The target is L-2-amino-thiazoline-4-carboxylic acid hydrolase from Eubacteriales.

Target sequence: MNRGRKIALSEEQIQRAEKAKEKILADMISEQEQRLSPTQFKTAQTGILPRLAWYLALTEHGASSEEALKQIWEDLIGSVGAKKRFASFCGSIPGGFSLFRKIFYQALQSDLWDNQFYQNDSQGLCFHTTRCLYKDLADYYHCPEVAVLFCKVDHVMFDNLKHIRFERSQTLGEGGSLCDFHYYKQ

Starting minibinder: MQLQFSLEFLLEIKRELKKLKARVERKIAELDRSSSSSSSRRRRRRGGGSRSRRDARRLLRRLRRMRRKIDDMLELVDDMIRGNSPAN

Predicted complex (target, then binder):
């Protein structure tokens, strides 16, 4: 469904925003290559900075924050399809939580986050995230409202799984003191 | 949380899916042997064997559906691995 893709910019405004995005992104990449670890930079370059740059470019060239956030959101939900399919697969089969837990625990051993696990067993994967590169870079470029979207897209992937229950009451990107991730077998 | 589907991560998913598939295939083979044995056919005639065979057939259909889901997921993962491969 394409109903949420409308934006109130002319083709010329969009073209100027696209050109501005290229410049903004190039500057961001040059700056962050000097600051981030190789692992952090790889994700920033492909998954974070392009969205921050596009948000800034859109708002610089006539979009309201709301319109720009809608464009970033549509891009985000389009980009998590494979992750959603994997989560849905794990949630749809017997023994799927065990597979989900093993894979996600391994992926979470990354300097993209600081995670403190307090459950990692057959019944649950539960942890606090106290530092998140997505939030940090959004703040660095004064786009904290974009960080909210990075947090919210987790619900697109995890809310409606048959045999996995996802719960979270706060996130760093939404103004919380930490992210309190809970995934339970159900 | 935007987990990056790097090549290394995709290869780990593939490895785990293959392990799961092997377990499912072993269970399917066990049920196929049970349903085709002469003792299974003899029990079919006693009513209790009929109910037991229906349960086994139902489980077998579930396992085959699960195998198809695993195969579909392996195809998706393989597509993503190919998309991450450097150009020649």
């Amino acid at each position: 469904m394409n109903r949420g893709r409308k934006i109130a910019l002319s083709e010329e405004q969009i073209q100027r925003a696209e050109k501005a995005k290229e410049k903004i992104l190039a500057d961001m990449i040059s700056e962050q290559e000097q600051r981030l670890s190789p692992t952090q930079f790889k994700t920033a370059q492909t998954g974070i900075l392009p969205r921050l740059a596009w948000y800034l470019a859109l708002t610089e060239h006539g979009a309201s924050s709301e319109e720009a956030l809608k464009q970033i959101w549509e891009d985000l939900i389009g980009s998590v399809g494979a992750k959603k399919r994997f989560a849905s697969f794990c949630g749809s089969i017997p023994g799927g939580f065990s597979l989900f837990r093993k894979i996600f625990y391994q992926a979470l051993q990354s300097d993209l986050w600081d995670n403190q696990f307090y459950q990692n067993d057959s019944q649950g994967l539960c942890f606090h995230t106290t530092r998140c590169l997505y939030k940090d870079l959004a703040d660095y470029y004064h786009c904290p409202e974009v960080a909210v979207l990075f947090c919210k897209v987790d619900h697109v992937m995890f809310d409606n799984l048959k045999h996995i229950r996802f719960e979270r009451s706060q996130t760093l990107g939404e103004g919380g003191s930490l992210c309190d991730f809970h995934y339970y077998k159900q | 949380m935007q987990l990056q589907f790097s090549l290394e991560f995709l290869l780990e998913i593939k490895r785990e899916l293959k392990k799961l598939k092997a377990r499912v295939e072993r269970k399917i083979a066990e049920l196929d042997r049970s349903s085709s044995s002469s003792s299974s056919r003899r029990r079919r005639r006693r009513g209790g064997g009929s109910r037991s065979r229906r349960d086994a057939r139902r489980l077998l259909r579930r396992l085959r559906r699960m195998r198809r889901k695993i195969d579909d997921m392996l195809e998706l993962v393989d597509d993503m691995i190919r998309g991450n491969s450097p150009a020649n």

Every structure and outcome here is a model's prediction, unverified by measurement.

Is L76F worth keeping? Leu76, in the binder's third helix, rests against the target's Arg85. Yes, predicted binding improves, and this design becomes the parent for further swaps. Phe76 also reaches the target's Ala82, so the broader ring probably covers more of that helix, although a few contacts loosen in the binder's N-terminal loop.

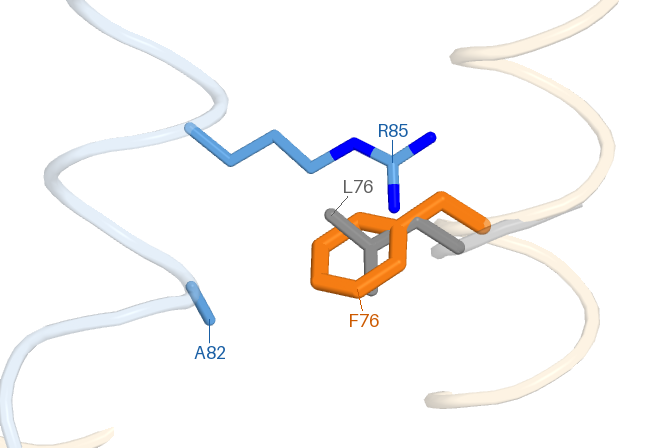
L76F, with the old side chain in gray, the new one in orange, and target residues Ala82 and Arg85 in blue. Each close-up shows one of several predicted models, with close polar atoms joined by dashes; the text follows the consensus of the predictions, so the two can differ.

What's the verdict on Q4P? Gln4, in that N-terminal loop, only grazes the target's Lys83. Predicted binding hardly changes, so the parent stays. Pro4 meets the target's Leu112 and the loosened loop contacts return, to no evident benefit.

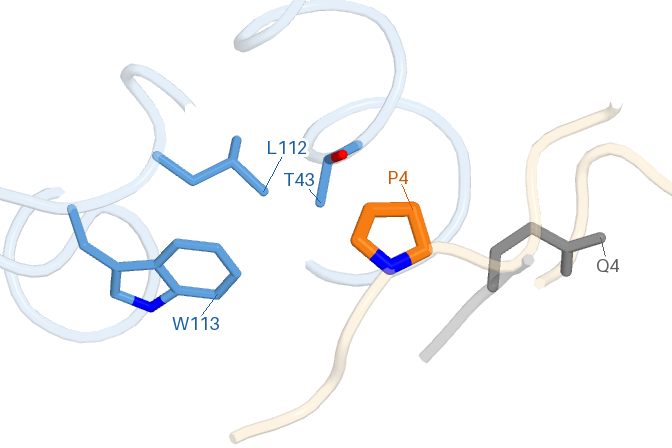
Q4P beside target Thr43, Leu112 and Trp113.

Is Q2K+E16V+K69E a gain, a loss or neutral? The binder's Gln2 hydrogen-bonds to target Lys83, Glu16 in its first helix forms a salt bridge with target Lys102, and Lys69 touches target Phe89 and Ser92. The prediction is a large loss. Lys2 finds new contacts but sits near the target's positive Arg51, Val16 gives up the salt bridge, and Glu69 loses the hydrogen bond to target Ser92. Any of these could contribute.

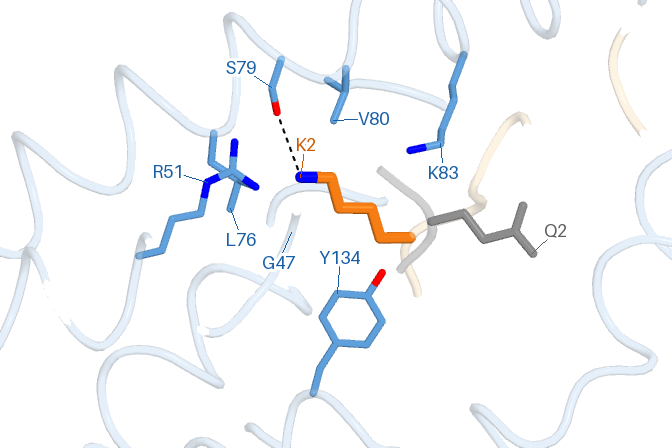
Q2K among target Arg51, Ser79, Lys83 and Tyr134.

Is Q4P+F9L+E12Y predicted to strengthen binding? Besides the lightly engaged Gln4, this changes the binder's Phe9, against target Ile103 and Ala107, and Glu12, against target Gln106. Yes, the model expects an improvement, making this the parent. Pro4 meets target Leu112, Leu9 keeps target Ala107, and Tyr12 spans target Ile103 and Gln106. Q4P did little alone, so the helix swaps or the combination probably matter.

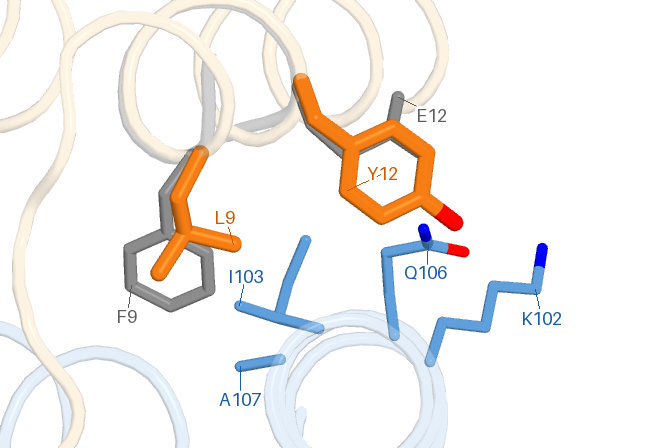
F9L and E12Y facing target Lys102, Ile103, Gln106 and Ala107.

Does predicted binding go down with I13M? The binder's Ile13 lies against the target's Phe86 and Ile103. No, it stays level in the model, and the parent stands. Met13 touches the same residues, suggesting that either hydrophobic side chain suits this patch.

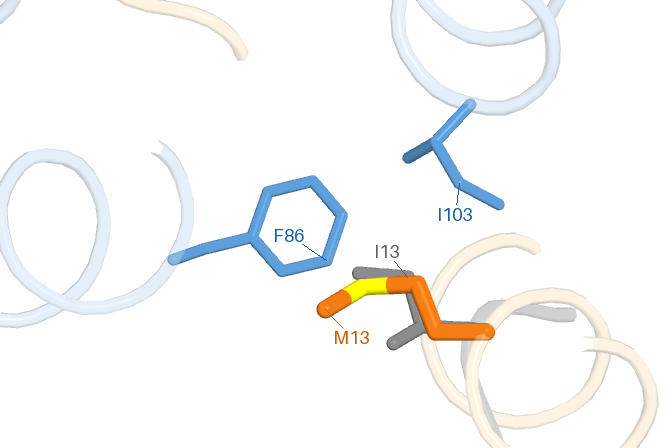
I13M next to target Phe86 and Ile103.

Would Q2N+I13P+E16Y hurt the interaction? The parent's Gln2 touches target Tyr134 and Val153, Ile13 touches target Phe86 and Ile103, and Glu16 pairs with target Lys102. Yes, the model expects it to hurt badly. Asn2 loses target Val153, and Tyr16 cannot form the salt bridge. Pro13 keeps its neighbors, but proline lacks the backbone NH a helix needs and may destabilize this one.

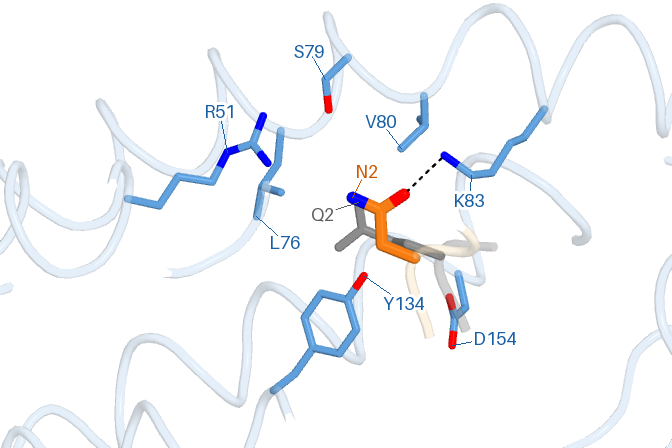
Q2N near target Lys83, Tyr134 and Asp154.

Would dropping L3V+I13M+R62Y+M66D mean missing a better predicted binder? The binder's Leu3 nestles among target Phe104, Ala107, Leu108 and Trp113, and Ile13 meets target Phe86 and Ile103. In its third helix, Arg62 has no lasting partner, while Met66 touches target Ile93. Yes, it is predicted to bind better and becomes the parent. The new residues have the same partners as the old, though binder Leu9 and Tyr12 spread further over the target. I13M was neutral alone, and the contacts don't reveal which swap helps.

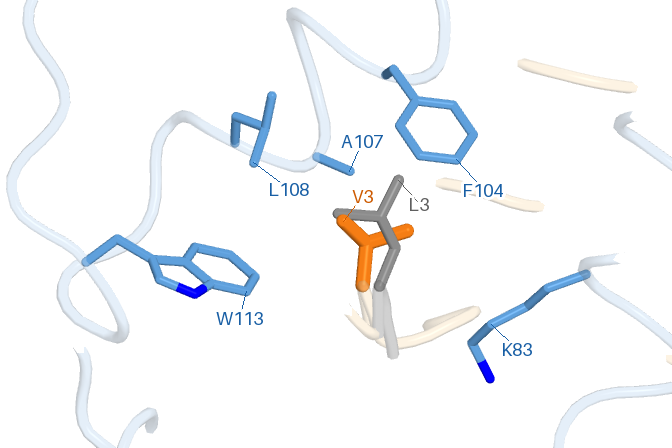
L3V among target Phe104, Ala107, Leu108 and Trp113.

How does L9E+L20H+F76V fare? The binder's Leu9 covers target Ile103, Gln106 and Ala107, Leu20 skims the area around target Pro94, and Phe76 covers target Ala82 and Arg85. Predicted binding is far weaker. His20 gains a hydrogen bond to the target's Pro94 backbone, but Glu9 nearly loses touch and Val76 no longer reaches target Ala82. A charge facing a largely nonpolar patch and reduced coverage are both plausible costs.

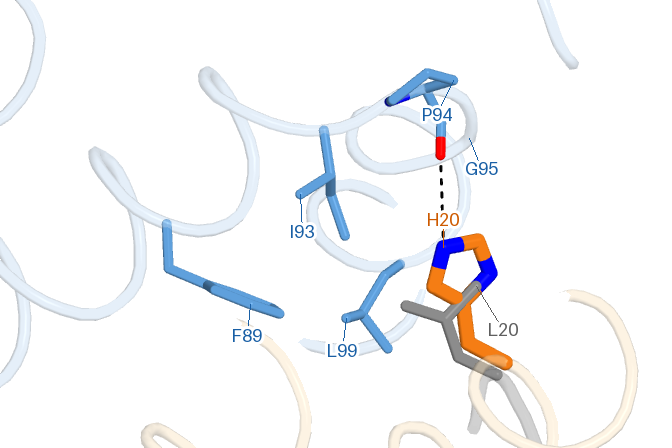
L20H near target Ile93, Pro94 and Gly95.

Should we call Y12I a gain, a loss or neutral? The binder's Tyr12 lies across target Lys102, Ile103 and Gln106. It is predicted to be neutral, so tyrosine stays. Ile12 keeps the latter two partners, which suggests an aromatic ring is optional here.

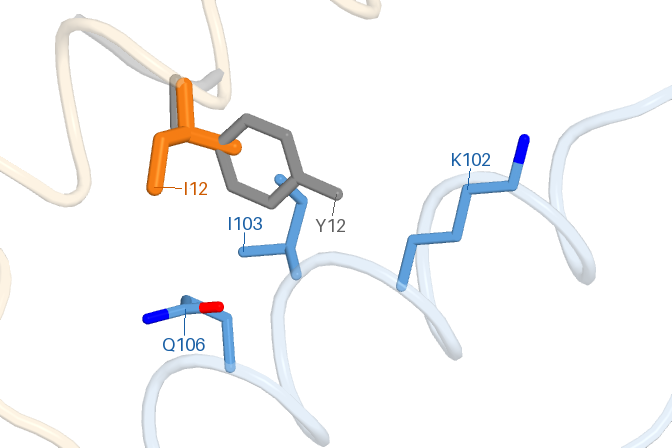
Y12I beside target Lys102, Ile103 and Gln106.

Could M1R+L9D+E16D+K69Q strengthen modelled binding? The binder's Met1 sits among target Leu108, Trp113, Phe127 and Phe181, with its backbone hydrogen-bonded to target Asp154. Binder Leu9 covers the patch around target Ala107, Glu16 pairs with target Lys102, and Lys69 rests on target Phe89. No, it is predicted to weaken binding greatly. Arg1 leaves the pocket, Asp9 almost disengages and the shorter Asp16 loses the salt bridge, while Gln69 keeps its partner. Putting charges at hydrophobic sites is probably part of the problem.

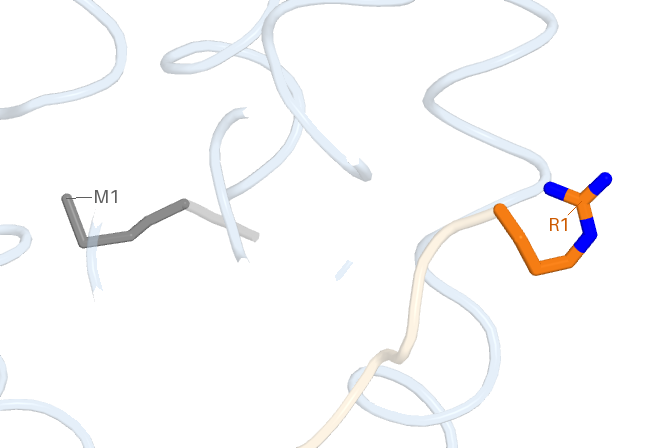
M1R, with the old binder laid onto the new pose and no target residue close enough to draw.

Does computed binding fall after Q2L+V3F+R23L+I70L? The binder's Gln2 touches target Tyr134 and Val153, Val3 occupies the patch by target Trp113, Arg23 brushes target Pro94 and Gly95, and Ile70 contacts target Phe89 and Ile93. No, it holds about level in the model, and the parent remains. Leu2 adds target Phe150, and Phe3 gains target Lys83 but loses Leu108. Leu23 makes no lasting contact and Leu70 loses target Ile93, so small gains and losses may cancel.

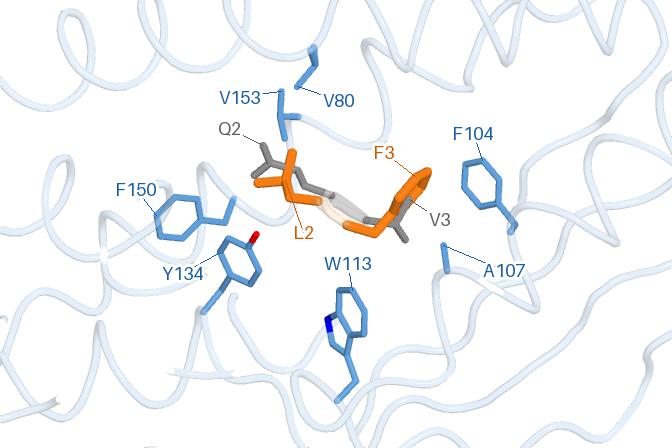
Q2L and V3F near target Phe104, Trp113, Tyr134 and Phe150.

Is Q2K+F5S+I70V+F76L likely to hurt? The binder's Gln2 holds target Tyr134, Phe5 leans on target Ala82 and Lys83, Ile70 meets target Phe89 and Ile93, and Phe76 covers target Ala82 and Arg85. Yes, predicted binding drops sharply. The binder shifts, Lys2 and Ser5 disengage, and its Met1 loses much of the pocket. Val70 and Leu76 also cover less. The loop seems to have lost its anchoring, though no single swap can be blamed.

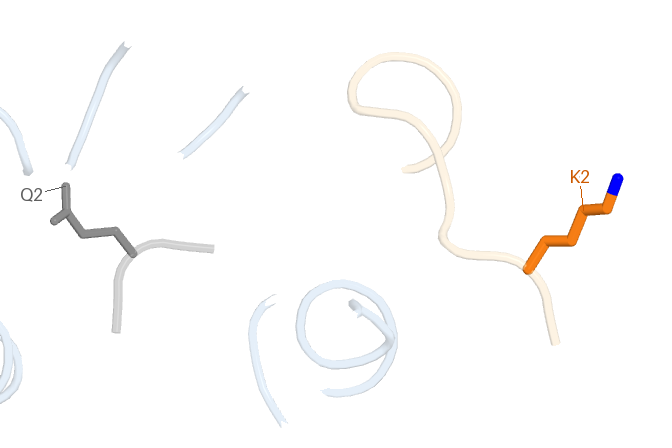
Q2K, with the old binder overlaid on the new pose and no target residue near enough to show.

Does F5G deserve a place? The binder's Phe5 rests against the target's Ala82 and Lys83. No, predicted binding declines. Gly5 makes no lasting contact, and binder Val3 slips from target Leu108. The ring probably both supplies packing and helps position the loop, which glycine leaves more flexible.

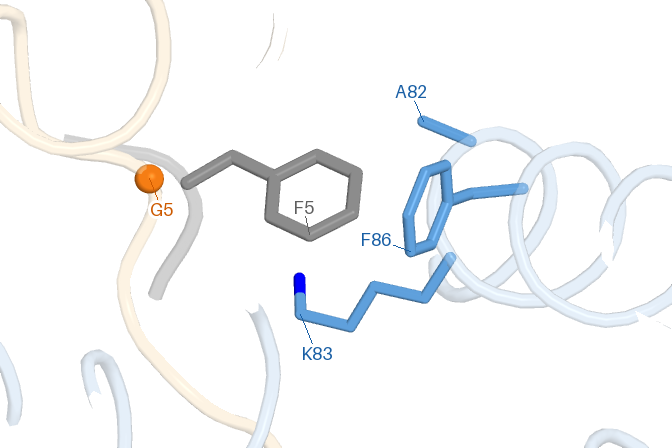
F5G beside target Ala82, Lys83 and Phe86.

What's the call on Q2L+V3L+E8D? The binder's Gln2 touches target Tyr134 and Val153, Val3 sits by target Trp113, and Glu8 has no regular partner. The model sees no real change, so the parent is kept. Leu2 adds target Phe150, Leu3 retains valine's partners and adds a backbone hydrogen bond to target Lys83, and Asp8 stays unengaged. Position 3 appears to accept several hydrophobic sizes.

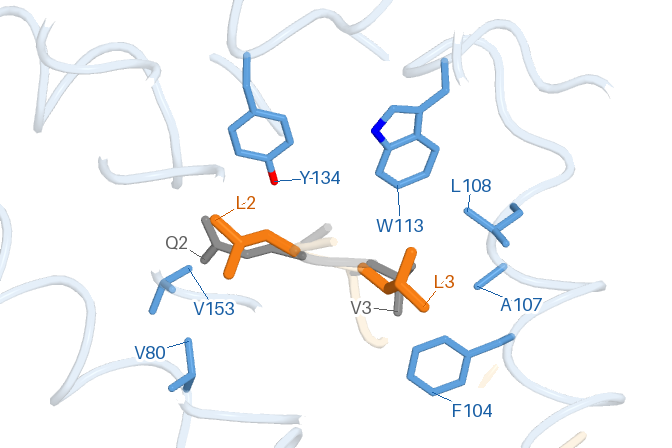
Q2L and V3L near target Phe104, Trp113, Tyr134 and Val153.

Where does Q2M land: gain, loss or neutral? The binder's Gln2 touches target Val153 and makes a backbone hydrogen bond to target Tyr134. The prediction is neutral, and glutamine stays. Met2 keeps both and adds the target's Leu76 and Val80, so extra nonpolar contact here apparently buys little.

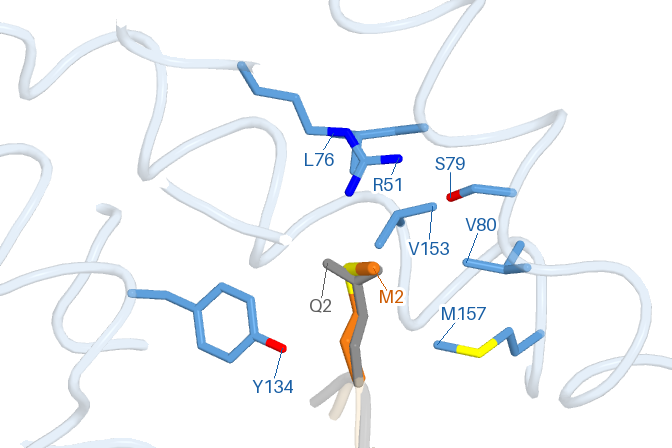
Q2M among target Leu76, Val80, Tyr134 and Val153.

Is L17I+R23M+D66L+I70R predicted to strengthen binding? The binder's Leu17 touches target Phe89 and Leu99, Arg23 grazes target Pro94 and Gly95, Asp66 meets target Ile93, and Ile70 meets target Phe89 and Ile93. No, predicted binding is weaker. Ile17 keeps its partners, Met23 disengages and Leu66 adds target Pro94. Arg70 loses target Ile93, but so did Leu70 in a neutral design, so its charge beside a hydrophobic surface is a likelier suspect.

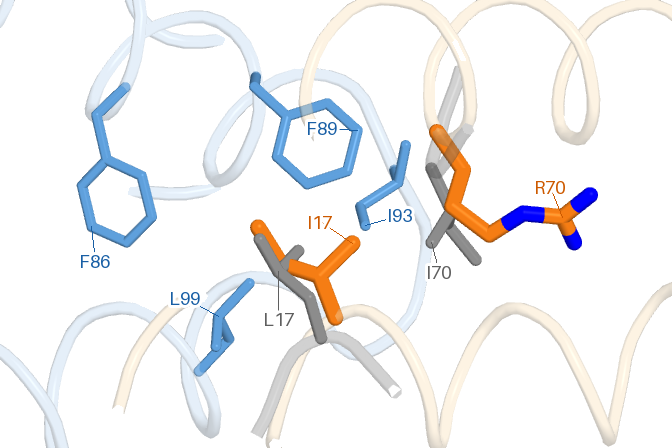
L17I and I70R near target Phe86, Phe89, Ile93 and Leu99.

Does Q2D+L9Q+M13A+D72E bring predicted binding down? The binder's Gln2 holds target Tyr134, Leu9 and Met13 cover the surface around target Ile103, and Asp72 skims target Arg85. Yes, the model has it going down. Asp2 trades its contacts for a salt bridge with target Arg51, Gln9 keeps only target Ala107, Ala13 loses target Phe86, and Glu72 changes little. Binder Met1 also loosens, so the new charge pair probably cannot repay the lost packing.

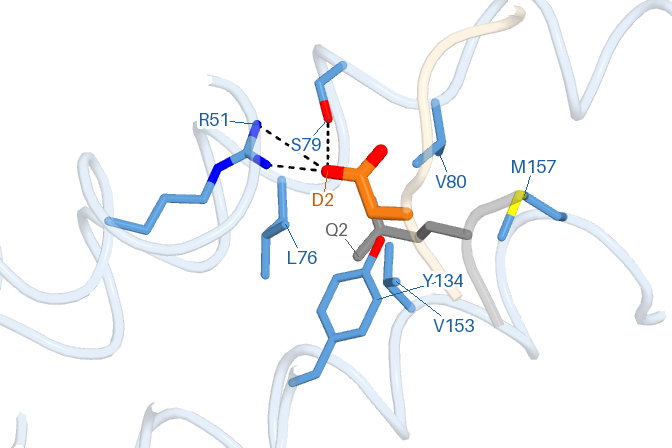
Q2D near target Arg51, Tyr134 and Val153.

The best design overall carries L3V+Q4P+F9L+E12Y+I13M+R62Y+M66D+L76F. It is predicted to bind far better than the start, with a confidently modelled interface.

Final sequence: MQVPFSLELLLYMKRELKKLKARVERKIAELDRSSSSSSSRRRRRRGGGSRSRRDARRLLRYLRRDRRKIDDMLEFVDDMIRGNSPAN

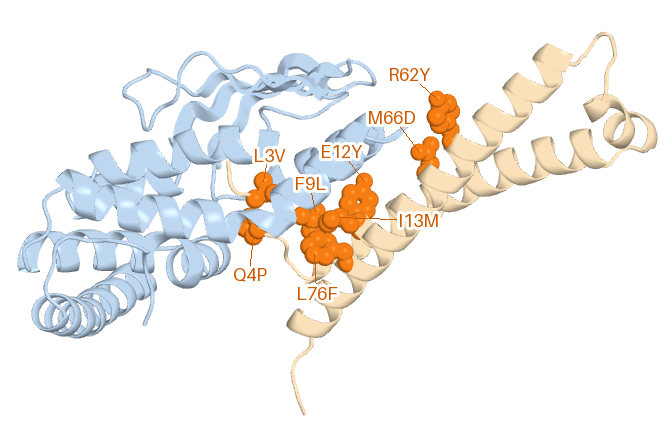
The final complex, with the target pale blue, the binder pale orange and the changed side chains as orange spheres.

The predictions favor a binder whose N-terminal loop is held by hydrophobic side chains: Met1 in the pocket lined by target Trp113, Phe127 and Phe181, valine, leucine or phenylalanine at position 3, and Phe5 against target Ala82 and Lys83. Position 2 accepts glutamine, leucine or methionine, each keeping the backbone hydrogen bond to target Tyr134.

Along the binder's first helix, they favor nonpolar bulk at 9, 12, 13 and 17, facing target Phe86, Phe89, Ile103 and Ala107, with Glu16 reaching target Lys102. In its third helix, Ile70 and the never-varied Met73 cover target Phe89, and phenylalanine beats leucine at 76.

The model disfavors removing the Phe5 side chain. Designs also fared worse with charges at binder positions 1, 2, 9 or 70, with proline at 13, or without Glu16, though those warnings all come from combined swaps.